How does a small protein grip a surface that mixes an exposed strand, greasy helical side chains and scattered acids? That is the problem posed by this site on a DUF5375 family protein from Pseudomonadota. The starting 86-residue minibinder lays its third strand along the target's strand and its second helix against the target's helices. All structures and binding effects here are computed, not measured.

Target: MNINNQSCIPLEVRTAVYRRAVAQAYLDNCRETGITLNCNLSELEIAIALELEGAHVREHGTATGMEIACAMLGDMVQPTLLTDKPRLTVLGHIIMGELCQCATAATPTTTLH

Starting binder: STEISVENNVIRIKIEVEGEEVSFEIRVTSRKLSDEAAKEVKEFVKREAKEVVREAEKSGSPRTLERLTFRIILKTIRLLKRLLAQ

A model of the two together, with the target as the first chain:
Amino acid sequence: MNINNQSCIPLEVRTAVYRRAVAQAYLDNCRETGITLNCNLSELEIAIALELEGAHVREHGTATGMEIACAMLGDMVQPTLLTDKPRLTVLGHIIMGELCQCATAATPTTTLH
Amino acid sequence: STEISVENNVIRIKIEVEGEEVSFEIRVTSRKLSDEAAKEVKEFVKREAKEVVREAEKSGSPRTLERLTFRIILKTIRLLKRLLAQ
């Protein structure tokens, strides 16, 4: 393996880092608004992967879809002034809200295919 | 089968399908849920849980119960945020 020719962080790793940051920021936002969820963080990461990343892969194919999903996940979080903890951006709030609706809308009343 | 309770600002959800079980707890700490809000949340979760059981029994995928149950949690949090904003 020629590490010098691939010194950048692999897409797979970057995506996982962003996914976890989004999941943590979502749970932190819930806690800040007075709602504590007793669940495994990895379960939320799985839901993001299946629903958000899966949608992009279905539309654009695996390679392109994962690149788009990774960029989107990165845009869904940003650091705060008080800590280096990720916080949801406006896009992050919109996408997480839509994630719940997308899972419901996966069975529409009208067949689109 | 499903077990759903909303007591003392805590929503407990337990869903069992074909020997697989998931359970979650959502706690509201910002203020007390009114009796009306607690009833609305409980009825909402009951309806969503019936749909999850139906879909999970239809599917053969090992992650279906987990994913669908987490969908209930996200929807319930959204409902709670709306009710608490009133």

Each variant is built on, and compared with, the current lead, initially the starting binder. Replaced residues always belong to the binder.

## Variant 1

Problem: In strand 3, E25 and R27 form backbone hydrogen bonds with target N38 and T36. Evaluate the effect of E25→A with R27→M on affinity.

Solution: Predicted affinity decreases, and no reliable pose emerges. Both replacements keep the bonding backbone groups, so those contacts do not explain the loss, and neither can be blamed alone.

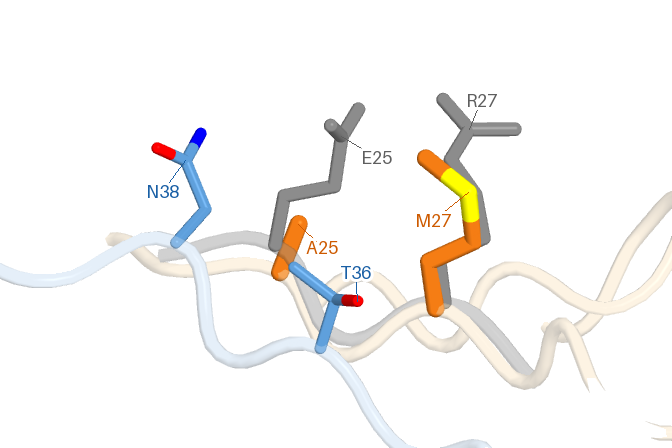
E25→A and R27→M by target T36 and N38, with old side chains gray, new ones orange and target residues blue. Dashes in these pictures mark polar contacts in a single prediction; the text goes by what most predictions agree on, which may be fewer bonds.

## Variant 2

Problem: E25 pairs with target N38 through its backbone. What is the verdict on E25→S alone?

Solution: Neutral, by prediction. Serine keeps the pairing, and binder R78 gains contact with target Q101. The glutamate's charge appears dispensable.

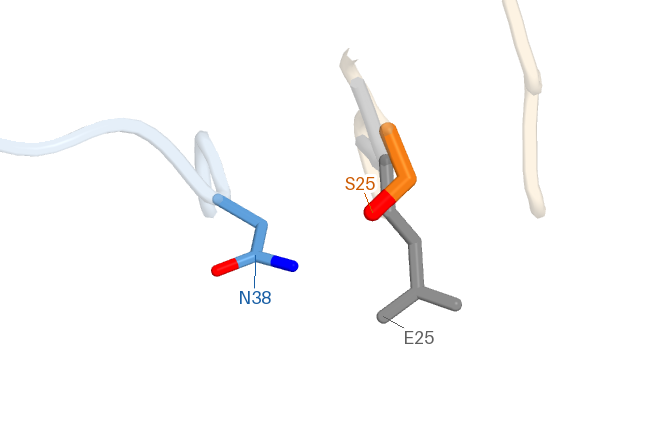
E25→S beside target N38.

## Variant 3

Problem: K81, in helix 2, hydrogen-bonds to target N29 and rests on I35. Does K81→Y, with E25→R opposite target N38, raise, lower or preserve binding?

Solution: It lowers predicted binding, leaving the pose uncertain. Either the charge reversal or the added ring could be responsible.

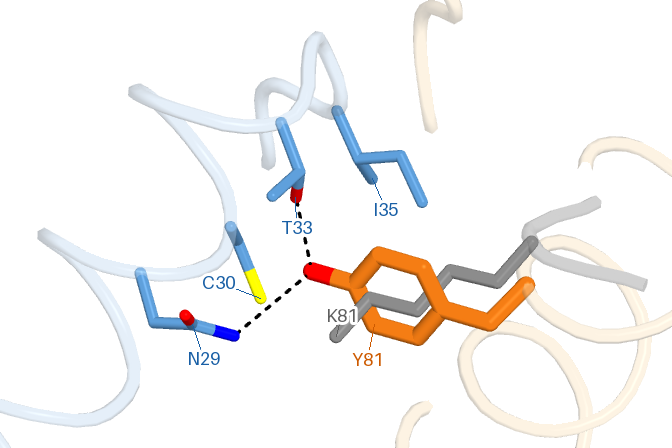
K81→Y near target N29, C30, T33 and I35.

## Variant 4

Problem: F24, in strand 3, lies against target C39. What is the likely effect of F24→M?

Solution: Likely a loss in binding, with no convincing complex modelled. Methionine is also hydrophobic, so greasiness alone seems insufficient here.

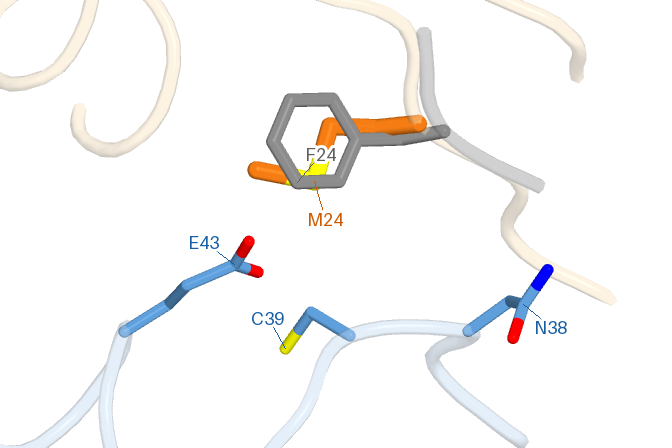
F24→M near target N38, C39 and E43.

## Variant 5

Problem: Evaluate the effect on affinity of F24→A, which removes the ring touching target C39.

Solution: Predicted affinity increases, and this variant becomes the current lead. A24 only grazes target L37, N38 and C39, but binder E25 adds a hydrogen bond to N38, I77 reaches L37, and R78 meets C100 while losing its bond to G97. A small side chain may let the surfaces settle together as neither phenylalanine nor methionine allows.

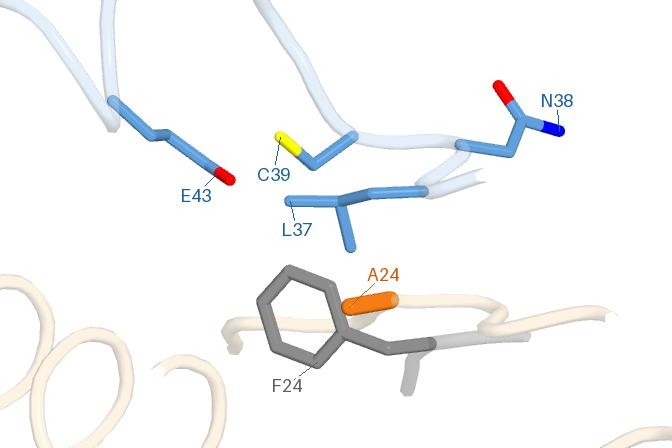
F24→A near target L37, N38, C39 and E43.

## Variant 6

Problem: R67, in helix 2, contacts target L50 and forms a salt bridge with target E51. What is the verdict on R67→P?

Solution: Predicted to be detrimental, with no dependable pose. Proline cannot make the salt bridge and lacks the amide hydrogen that helices use; either could matter.

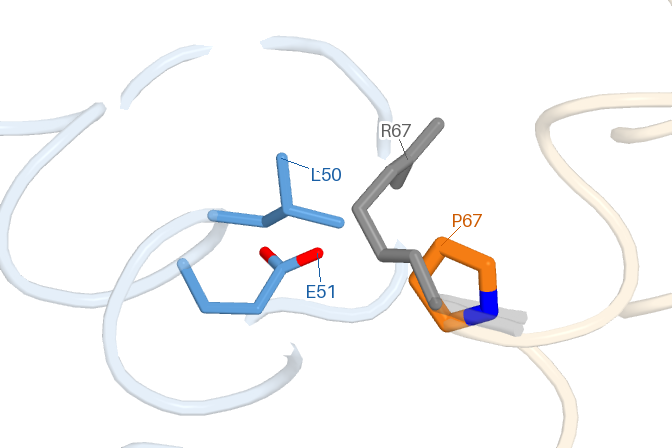
R67→P beside target L50 and E51.

## Variant 7

Problem: L74, in helix 2, nestles against target Y26, L99 and C100. Does L74→Q raise, lower or preserve binding?

Solution: It sharply lowers predicted binding, and the pose becomes unreliable. A polar amide probably sheds water here without finding compensating partners.

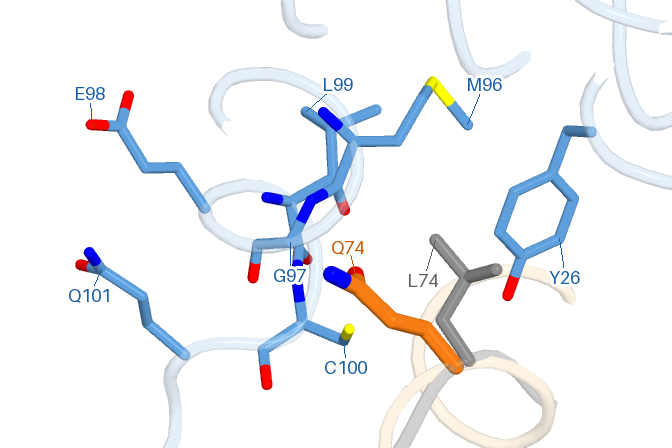
L74→Q, overlaid on the earlier pose, with target Y26 and M96 through Q101.

## Variant 8

Problem: What is the likely effect of R27→T, opposite target T36, together with L74→R, facing target Y26, L99 and C100?

Solution: Likely a large loss in binding, with no trustworthy pose. Burying a charge at 74 is a plausible cause, though the threonine's share is unknown.

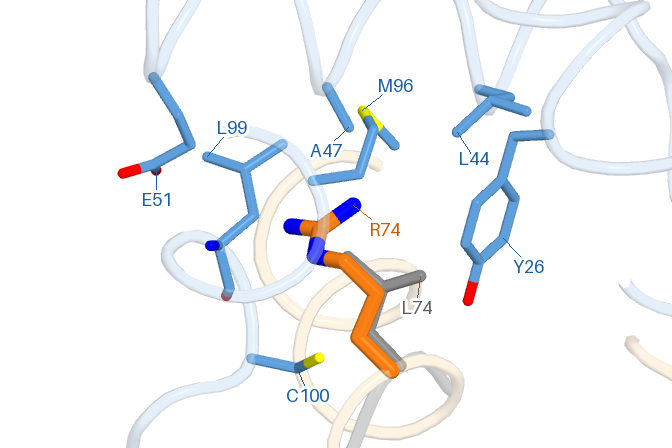
L74→R, overlaid on the earlier pose, with target Y26, L44, A47, E51, M96, L99 and C100.

## Variant 9

Problem: Evaluate the effect on affinity of L74→N, against the same target residues, Y26, L99 and C100.

Solution: Predicted affinity falls steeply, and docking is uncertain. Asparagine roughly shares leucine's outline, which suggests that polarity is the trouble.

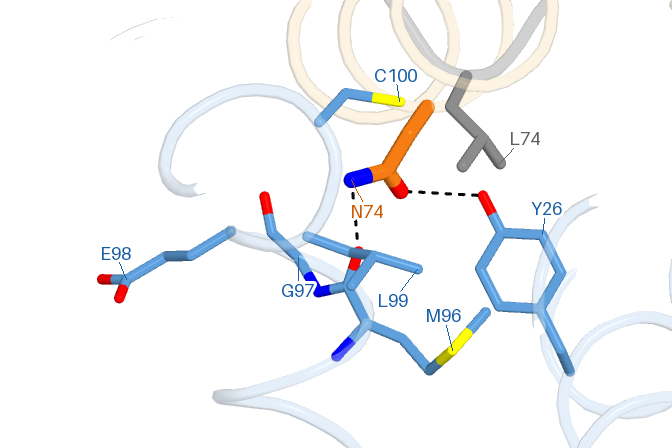
L74→N with target Y26 and M96 through C100.

## Variant 10

Problem: In the current lead, K81 leans on target I35. What is the verdict on K81→Y alone?

Solution: Predicted to be neutral, so it is not kept. Tyrosine contacts target I35 and hydrogen-bonds to T33, while binder S30 pairs with G34 and L80 reaches I35. Extra contacts need not bring a gain. The result casts suspicion on E25→R in variant 3, although that background differed.

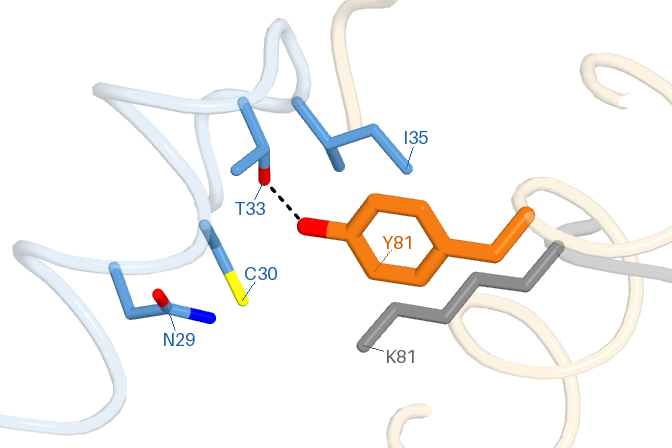
K81→Y beside target N29, C30, T33 and I35.

## Variant 11

Problem: E25 now makes both backbone pairing and another hydrogen bond with target N38, and R27 pairs with T36. Does E25→H with R27→F raise, lower or preserve binding?

Solution: It greatly lowers predicted binding, and no firm pose results. Two rings might crowd the strand junction, but their effects cannot be separated.

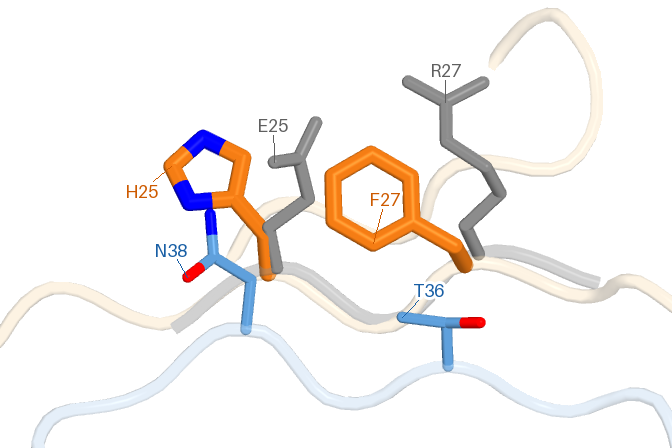
E25→H and R27→F, overlaid on the earlier pose, by target T36 and N38.

## Variant 12

Problem: In helix 2, R63 touches target I46 and K81 touches I35. What is the likely effect of R63→N with K81→Q?

Solution: Likely a gain in binding, and both enter the current lead. N63 has no lasting contact, and Q81 just brushes target T33 and I35. However, the pose shifts, and binder R71 forms a salt bridge with target E51. That rearrangement may explain the gain, which cannot be assigned to either replacement.

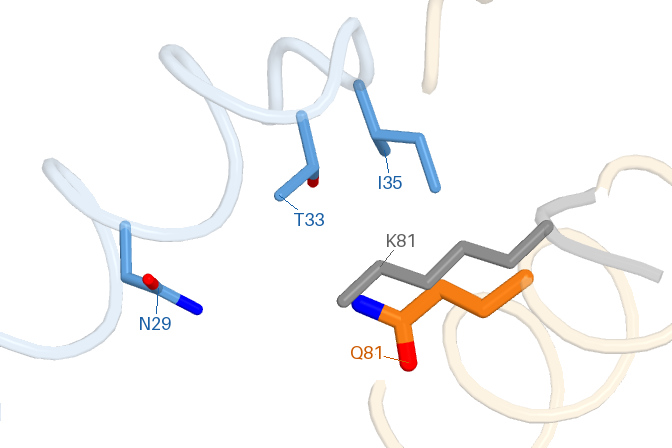
K81→Q near target N29, T33 and I35.

## Variant 13

Problem: L74 now sits against target Y26, L44 and C100. Evaluate the effect of L74→Y on affinity.

Solution: Predicted affinity drops heavily, without a credible pose. Tyrosine adds both bulk and a hydroxyl; like the other replacements here, it suggests a site suited to a compact, nonpolar side chain.

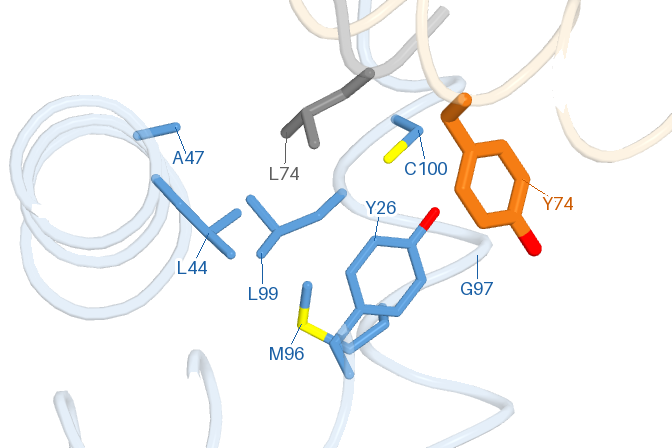
L74→Y among target Y26, L44, A47, M96, G97, L99 and C100.

## Variant 14

Problem: In helix 1, E48 skims target T104, and R54 has no consistent target contact. What is the verdict on E48→L with R54→I?

Solution: Detrimental, by prediction. Neither new residue holds on to the target, though binder K75 gains a hydrogen bond to the backbone of target C100. The contacts leave the loss unexplained; exposing hydrophobic groups to water is one possibility.

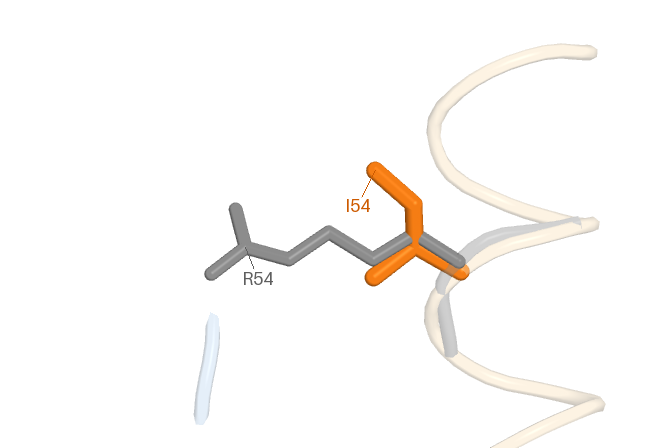
R54→I, with the old binder overlaid on the new pose and no target residue near enough to draw.

## Variant 15

Problem: F70, in helix 2, covers target C39, E43 and A47. Does F70→P raise, lower or preserve binding?

Solution: It lowers predicted binding severely, leaving placement in doubt. Proline removes a broad packing surface and probably distorts the helix too.

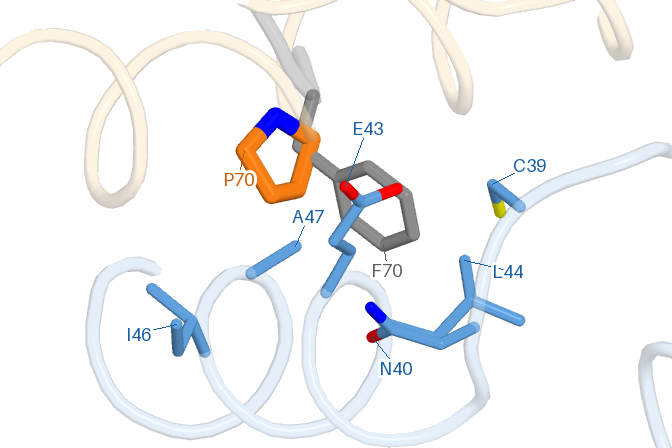
F70→P near target C39, N40, E43, L44, I46 and A47.

## Variant 16

Problem: E66, a helical turn away, hardly reaches target I46. What is the likely effect of E66→W with F70→L, over target C39, E43 and A47?

Solution: Likely a major loss in binding, with no settled pose. Leucine may underfill the ring's space, tryptophan may be too large, or both.

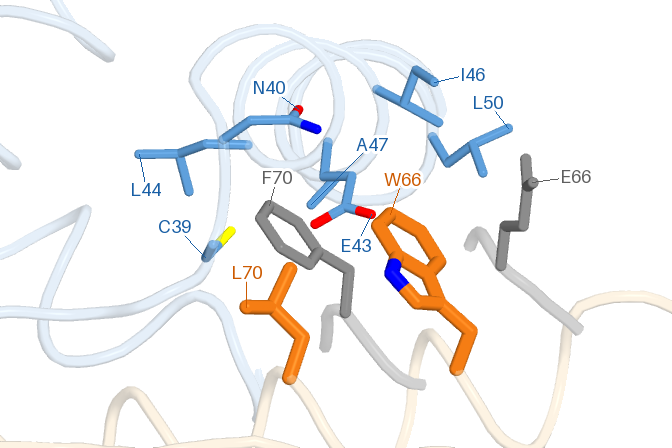
E66→W and F70→L near target C39, N40, E43, L44, I46, A47 and L50.

## Variant 17

Problem: Evaluate the effect on affinity of E25→V, at the backbone pairing with target N38.

Solution: Predicted affinity decreases although the pairing survives. Valine suits strands, but since serine was tolerated earlier, this position may prefer certain polar side chains.

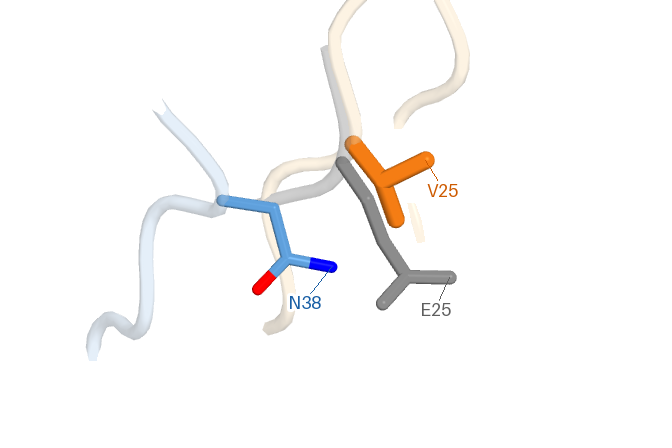
E25→V beside target N38.

## Variant 18

Problem: I26, in strand 3, lightly touches target I35, T36 and L37, while T29, in the following loop, hydrogen-bonds to the backbone of G34. What is the verdict on I26→Q with T29→N?

Solution: Predicted to be strongly detrimental, with no reliable docking. Glutamine could disturb the strand's hydrophobic packing, or asparagine could upset the loop's bonds; neither is tested alone.

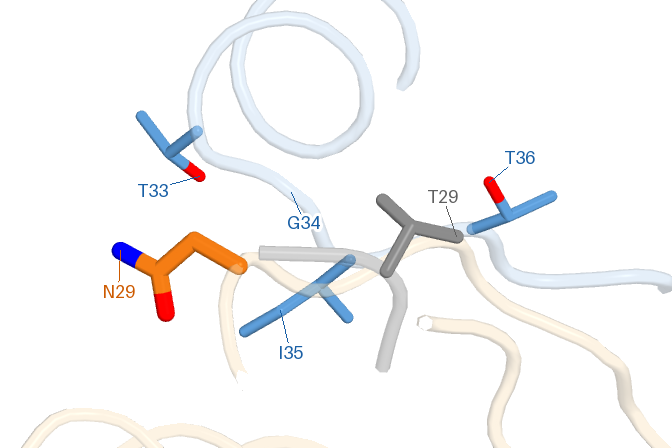
T29→N, overlaid on the earlier pose, by target T33, G34, I35 and T36.

## Variant 19

Problem: E66, in helix 2, makes only glancing contact with target I46. Does E66→L raise, lower or preserve binding?

Solution: It raises predicted binding greatly and joins the current lead. Leucine packs against target E43 and I46. Elsewhere, binder E51 meets target T104, E55 meets A105, and N63 meets L50. Leucine probably supplies a nonpolar partner for I46 while removing repulsion from the acidic E43.

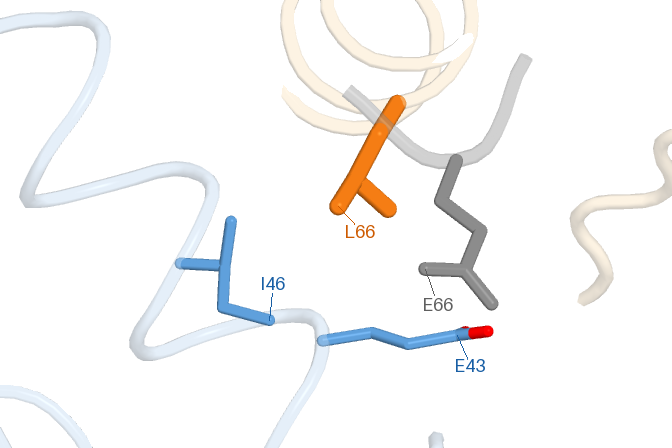
E66→L beside target E43 and I46.

## What the target wants

Variant 19 is the best overall, carrying F24→A, R63→N, E66→L and K81→Q. Its modelled interface is confident, and its predicted binding is far better than the starting binder's.

Final binder: STEISVENNVIRIKIEVEGEEVSAEIRVTSRKLSDEAAKEVKEFVKREAKEVVREAEKSGSPNTLLRLTFRIILKTIRLLQRLLAQ

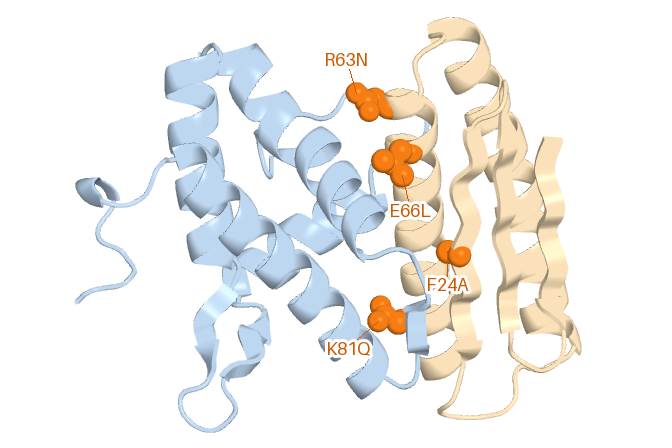
The final complex, target pale blue and binder pale orange, with side chains that differ from the start as orange spheres.

The predictions favor a nonpolar face on helix 2: binder L66 against target E43 and I46, the F70 ring over C39, L44 and A47, and leucine at 74 against Y26. Binder I73, I77 and L84 extend this face toward target I35 and L37, though they are never varied.

Alongside, binder residues 25, 27, 29 and 30 pair through their backbones with target N38, T36 and G34. Alanine is favored at 24, and glutamate or serine at 25. Polar groups suit the rim, where binder R71 bridges to target E51 and bonds to the backbone of A103, T104 and A106. N63 and Q81 are supported only as a pair.

The predictions argue against polar or bulky residues at 74, proline at 67 or 70, methionine at 24, valine at 25, and hydrophobic replacements that find no partner on the target.